# Mutational analysis of a nanobody against a Derxia DUF6156 protein

The target is a DUF6156 family protein from Derxia, and the sequence used may represent one domain of it. Its binding site lies mainly on strands, with contributions from loops, and mixes hydrophobic side chains with polar and acidic ones.

Target sequence: MTVTTDTPVLRHFVTYTGVKLPLKLLDEVPESGLSNRNTFFRGWFDAEERVVKIEKSVYGEVELRHSYDYHPNGRVAKAVIELADEQTTVMTFDEDGGLLSSETSETDED

The binder is a 114-residue nanobody (VHH) with this starting sequence: QVQLVESGGGLVQAEGSLRLSCLVSGDYPSGPTMGWYRQAPGKQREFVARISSKGSTKYADSVRGRFTISKDNSKKTLYLQMGSLQPEDTAVYYCRLLANMIYWGQGTQVTVSS

The predicted pose of the binder on its target:
Amino acid sequence: MTVTTDTPVLRHFVTYTGVKLPLKLLDEVPESGLSNRNTFFRGWFDAEERVVKIEKSVYGEVELRHSYDYHPNGRVAKAVIELADEQTTVMTFDEDGGLLSSETSETDED
Amino acid sequence: QVQLVESGGGLVQAEGSLRLSCLVSGDYPSGPTMGWYRQAPGKQREFVARISSKGSTKYADSVRGRFTISKDNSKKTLYLQMGSLQPEDTAVYYCRLLANMIYWGQGTQVTVSS
Repeated sequence: MTVTTDTPVLRHFVTYTGVKLPLKLLDEVPESGLSNRNTFFRGWFDAEERVVKIEKSVYGEVELRHSYDYHPNGRVAKAVIELADEQTTVMTFDEDGGLLSSETSETDED
Repeated sequence: QVQLVESGGGLVQAEGSLRLSCLVSGDYPSGPTMGWYRQAPGKQREFVARISSKGSTKYADSVRGRFTISKDNSKKTLYLQMGSLQPEDTAVYYCRLLANMIYWGQGTQVTVSS
């Protein structure tokens, strides 16, 4: 039996940079440093320290979420982008970073 | 970087019309959902209209039948045609784009006098 029990490590950040996937989270803070922050990011990191999930928290609500799977070479293979409970985009990429597919769905949340 | 620049706001008499534009620049994934929001003084920002990647539209009840959202992909521009304007439509109008993140413009003021 092979049990994949690697639990991603949760880390907290003040902001991010870049427009490419995955987002680069910046200004890491301990959880104790969040007490007076209305906006911050959660990032979950795998054993190779690659981010596998990102959440942006705004006033206690998750405003957006990214989920990532990776090719063995470390490049993103799949990204799931969930924005404001309004839009979900699923993208897949080849091993050279080329976009293979992109599918967007919308919900009727106001 | 993605940038959103709104234009077309101004002062208009009640029952008048305005057309807002939002020019999008920068690199983003194809097919984003785009929309308009507004914020009146002392109030929270509220949804006005959105257009999906596939062209499906949705409107707030307060503007349905009076406002029309559209986009021109070749010009990378989102539009809001506002008709039958009333004083309660007075607000700063913001363009929003849903891509890999949520992007907002700086807003354009619309003032409807009675």

All complexes described here are computed models, and all binding outcomes are predictions rather than measurements.

In the starting complex, the binder's CDR3 places L98, M101 and I102 against a surface that includes target Y16, L23, L64 and L83, while binder R96 pairs with target E86. CDR1 and CDR2 add polar contacts around target Q87 and E106. Each design is made from, and compared with, the best design so far, called the parent. All mutations are in the binder.

## 1. P29->L and S52->T

The variant carrying P29->L and S52->T is predicted to be a stronger binder than the parent. In CDR1, P29 has no stable contact, whereas leucine rests against target L21 and M91. In CDR2, serine and threonine both lie against target E106. The new hydrophobic contact is a plausible cause, but neither mutation is tested alone. Both are carried forward.

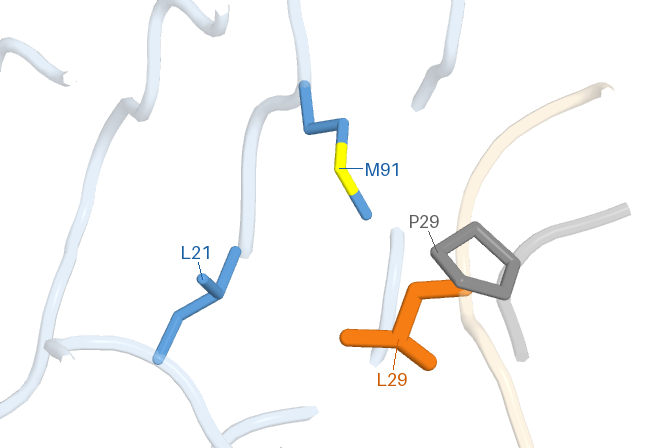
P29->L is shown with target L21 and M91, with the old side chain in gray, the new one in orange and target residues in blue. These views use one predicted model apiece and draw its polar contacts as dashes; the discussion ignores those that don't recur across predictions.

## 2. L98->V

L98->V weakens predicted binding to the target. This CDR3 leucine contacts target L83, E86 and Q87, and its backbone hydrogen-bonds to Q87. The shorter valine retains only L83, and a new salt bridge between binder R50 and target E106 apparently does not compensate in this parent. Leucine stays.

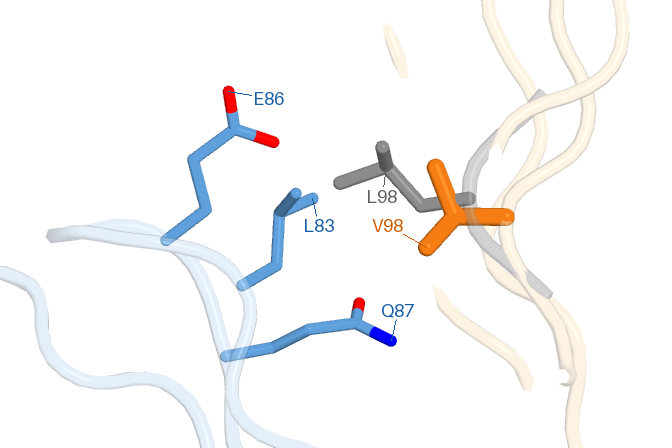
L98->V is shown with target L83, E86 and Q87.

## 3. N100->T

Predicted affinity for N100->T is improved. This CDR3 position gives up a hydrogen bond to the backbone of target V19, gains packing against L21 and keeps its own backbone bond to H66. Threonine's methyl group probably suits these nonpolar surroundings better than an amide does. The design becomes the parent.

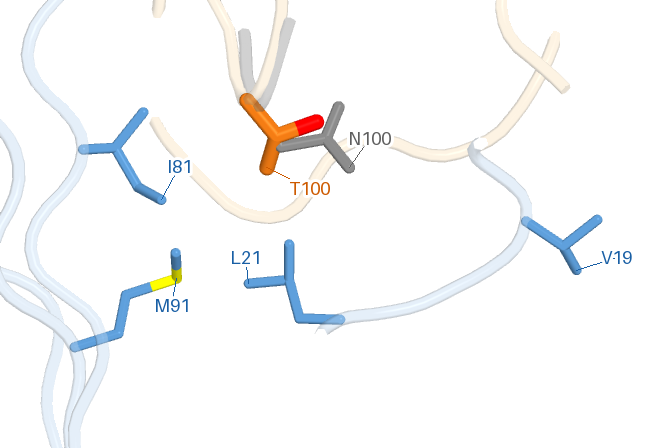
N100->T is shown with target V19, L21, I81 and M91.

## 4. L98->I

The L98->I variant is modelled as a far weaker binder than the parent. Isoleucine still meets target L83 and Q87 but loses E86, and the backbone hydrogen bonds to Q87 from binder positions 98 and 33 disappear. The altered side-chain shape may disturb how the loops sit against this strand. The mutation is discarded.

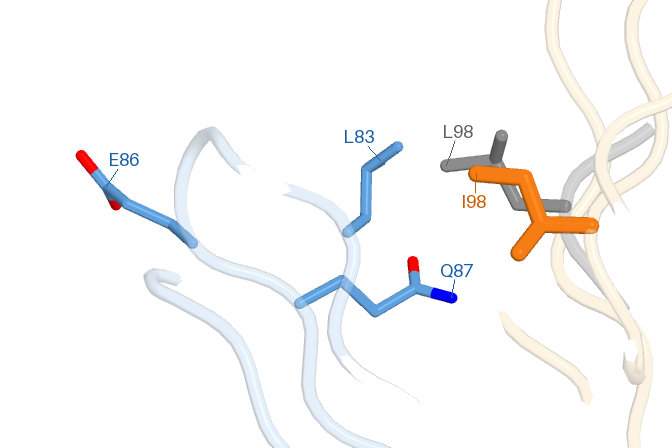
L98->I is shown beside target L83, E86 and Q87.

## 5. R96->I and A99->M

Together, R96->I and A99->M greatly weaken predicted binding. In the parent's CDR3, R96 forms a salt bridge with target E86, and A99 only grazes target I81, L83 and Q87. The variant cannot be placed reliably on the target. Lost charge and added bulk could each contribute, and neither mutation is kept.

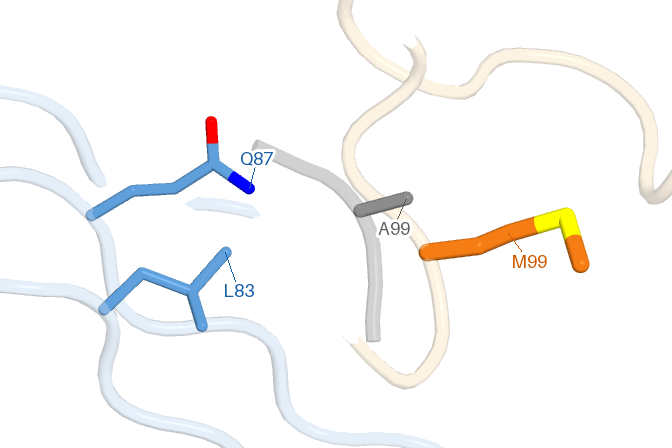
A99->M is shown with target L83 and Q87.

## 6. R96->M

Computed affinity for R96->M is severely compromised, and the model yields no dependable binding geometry. Methionine preserves much of arginine's length but cannot form its salt bridge with target E86, which suggests that the charged group matters. The parent is retained.

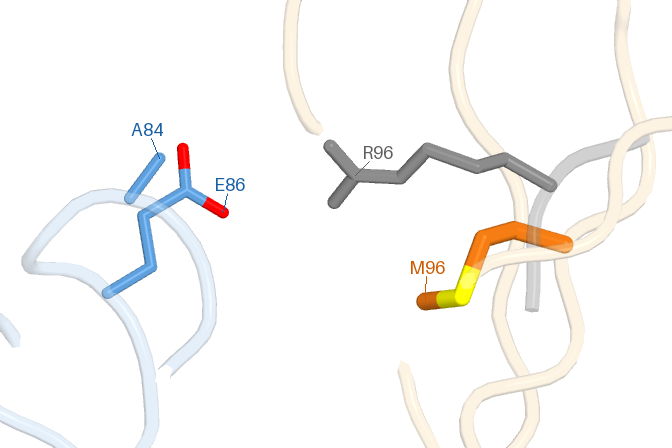
R96->M is shown with target A84 and E86.

## 7. L98->F

The L98->F variant is expected to bind far more weakly than the parent. Leucine fits against target L83, E86 and Q87, where a rigid aromatic ring may be too large, although the modelled complex is too uncertain to confirm a clash. Phenylalanine is not adopted.

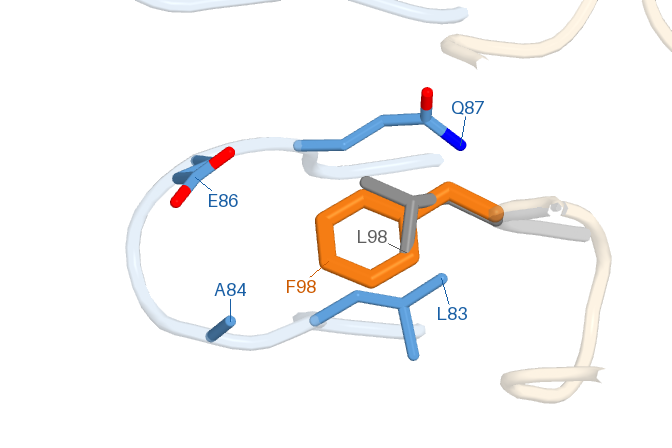
L98->F is shown with target L83, A84, E86 and Q87.

## 8. L98->T

L98->T weakens modelled binding. Of leucine's contacts with target L83, E86 and Q87, the smaller, more polar threonine keeps only L83. Binder T33 loses its backbone bond to target Q87, and binder S53 its hydrogen bonds to target E106. New contacts from binder L29 to target K20 and binder R50 to target E106 seem insufficient to offset this, and the parent stands.

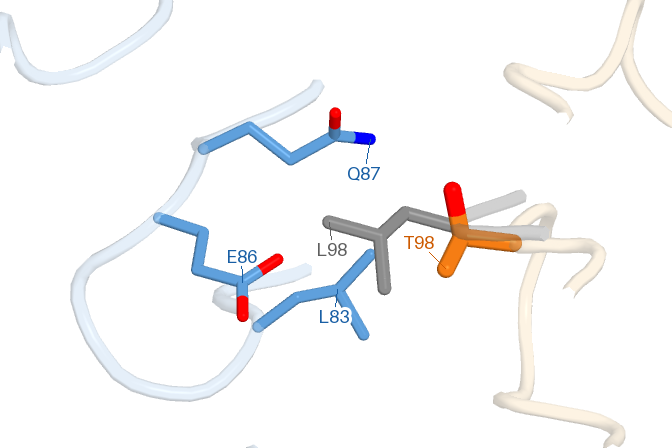
L98->T is shown with target L83, E86 and Q87.

## 9. R50->M

Predicted affinity for R50->M is compromised. In this parent, R50 in CDR2 only brushes target T107 and D108. Methionine makes no lasting contact, while binder T33 gains a hydrogen bond to target E106. These contacts do not explain the decline, though a positive charge may be useful near so acidic a surface. Arginine stays.

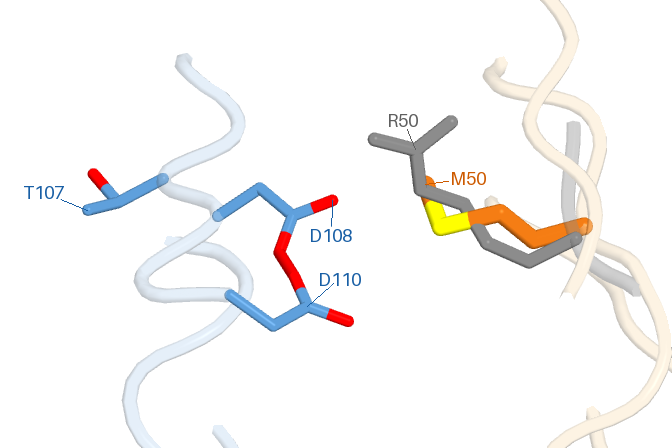
R50->M is shown with target T107, D108 and D110.

## 10. I102->H

The I102->H variant is predicted to be a much weaker binder than the parent. This CDR3 isoleucine lies against target E63, L83 and A84, whereas the histidine design has no well-defined placement. A polar ring is probably a poor substitute for aliphatic packing here, and the mutation is dropped.

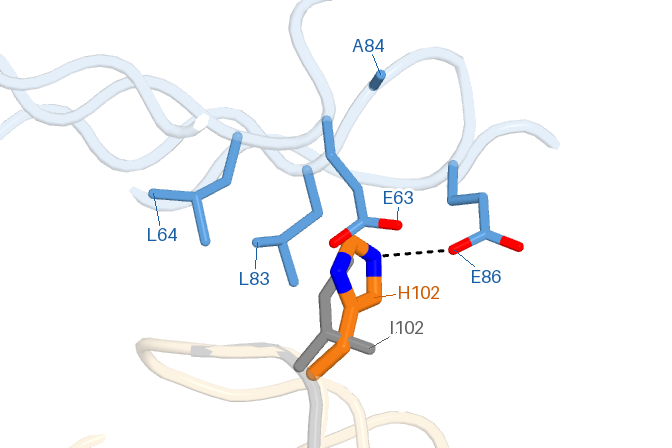
I102->H is shown with target E63, L64, L83, A84 and E86.

## 11. S30->G

S30->G strengthens computed binding. In CDR1, serine makes marginal contact with target T89, S102 and T104, and glycine is similarly peripheral to Q87, T89, M91 and T104. The neighbouring binder residue G31, however, gains backbone hydrogen bonds to target T89 and T104. Glycine's conformational freedom may let the loop settle into this arrangement. The mutation is carried forward.

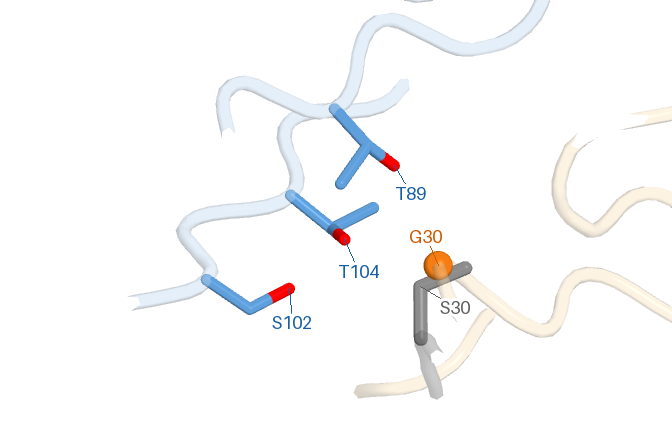
S30->G is shown with target T89, S102 and T104.

## 12. R96->S

Expected affinity for R96->S is sharply reduced, and no trustworthy arrangement of the complex emerges. Serine is short and neutral, so loss of the salt bridge to target E86 is again the likely cause. The parent is unchanged.

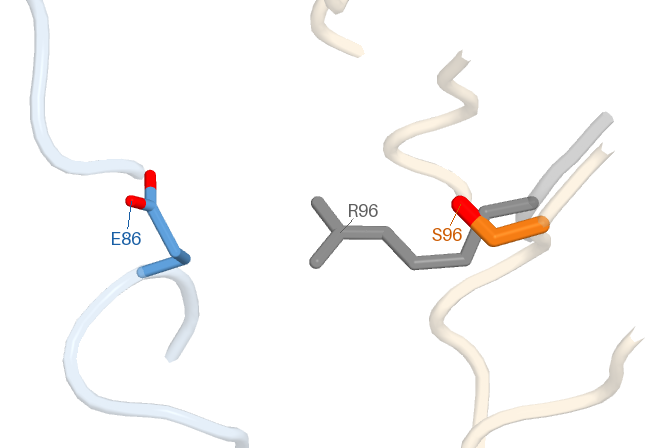
R96->S is shown with target E86.

## 13. R96->M

The R96->M variant, now made from the parent containing G30, is predicted to bind far more weakly. As in design 6, the charge that pairs with target E86 is removed and the binder's placement is uncertain. The revised CDR1 apparently cannot make up for this, so arginine remains.

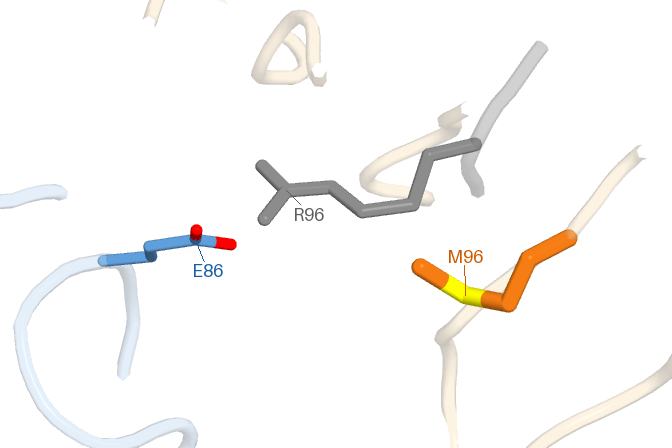
R96->M is shown beside target E86.

## 14. Y59->N

Y59->N leaves predicted binding essentially unchanged. Neither tyrosine nor asparagine at this CDR2 position makes persistent contact with the target, which probably explains the tolerance. The mutation is not retained.

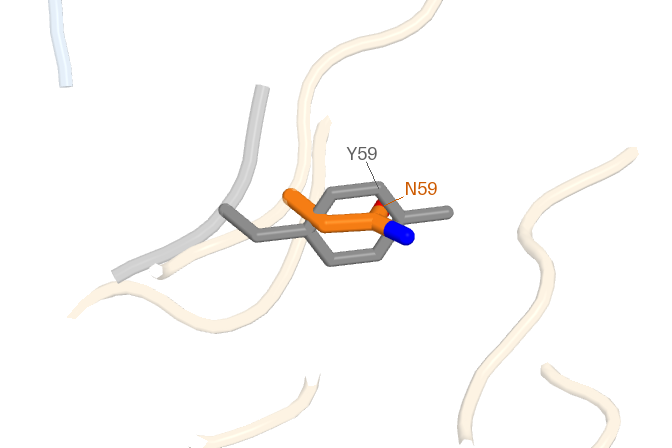
Y59->N is shown, with no target residue close enough to draw.

## 15. Y59->L

Modelled affinity for Y59->L is about the same as the parent's. Leucine, like tyrosine, has no regular partner on the target. A salt bridge between binder K54 and target E106 disappears without evident cost, suggesting that it contributes little. The parent keeps tyrosine.

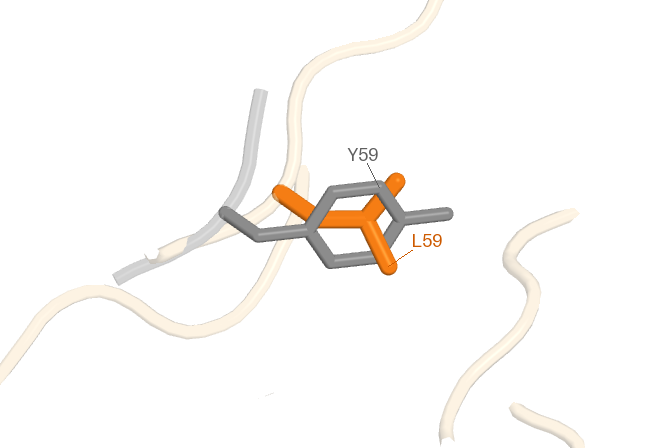
Y59->L is shown, with no target residue near enough to appear.

## 16. L98->V

The L98->V variant of the current parent is predicted to be a stronger binder. Valine again keeps target L83 while losing E86 and Q87, but this time the binder shifts on the target. Binder D27 gains packing against target V19, binder L29 regains target L21, and binder R50 forms a salt bridge with target E106. Backbone hydrogen bonds are lost from binder G31 to target T89 and T104, and from binder T33 to target Q87.

The same mutation is unfavorable in design 2, whose parent lacks T100 and G30. One or both of these may allow a repositioning that accommodates the smaller side chain. Valine is kept.

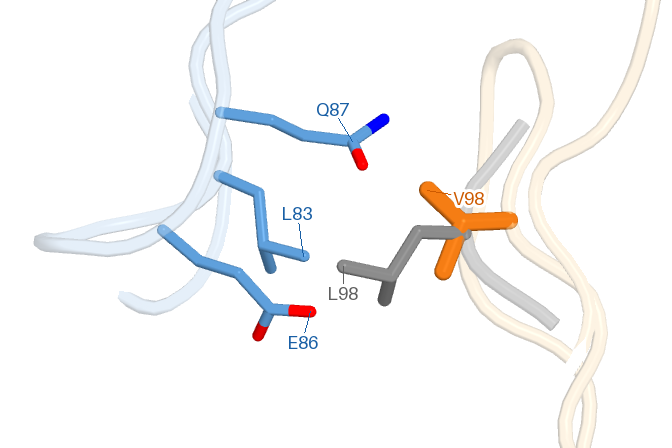
L98->V is shown beside target L83, E86 and Q87.

## The resulting design and the target's preferences

Design 16 is the best overall. It combines P29->L, S30->G, S52->T, L98->V and N100->T, has a confidently modelled interface, and is predicted to bind far better than the starting nanobody.

Final sequence: QVQLVESGGGLVQAEGSLRLSCLVSGDYLGGPTMGWYRQAPGKQREFVARITSKGSTKYADSVRGRFTISKDNSKKTLYLQMGSLQPEDTAVYYCRLVATMIYWGQGTQVTVSS

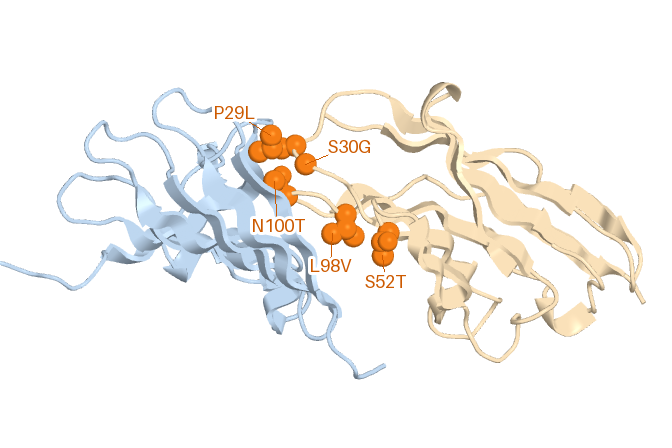
The whole final complex is shown with the target in pale blue, the binder in pale orange and side chains that differ from the start as orange spheres.

The predictions favor a largely hydrophobic CDR3 supported by a salt bridge from binder R96 to target E86. Binder T100 packs against target L21, I81 and M91 while its backbone bonds to H66, and binder I102 covers target E63, L64 and L83. Binder M101 contacts target Y16, L23, F41 and L64, although no alternative is tested there. Position 98 suits an aliphatic side chain against target L83, with leucine preferred in the earlier parents and valine once both G30 and T100 are present.

In CDR1, the favored design has glycine at 30, a hydrogen bond from T33 to target Q87, and leucine at 29 against target L21, M91 and F93, though that leucine's benefit is not separated from T52's. In CDR2, R50 and K54 pair with target E106 and E103 respectively, while position 59 tolerates both replacements tried.

The predictions argue against neutral replacements for binder R96 or R50, histidine at 102, and isoleucine, phenylalanine or threonine at 98, bearing in mind that the preference at 98 depends on the rest of the binder.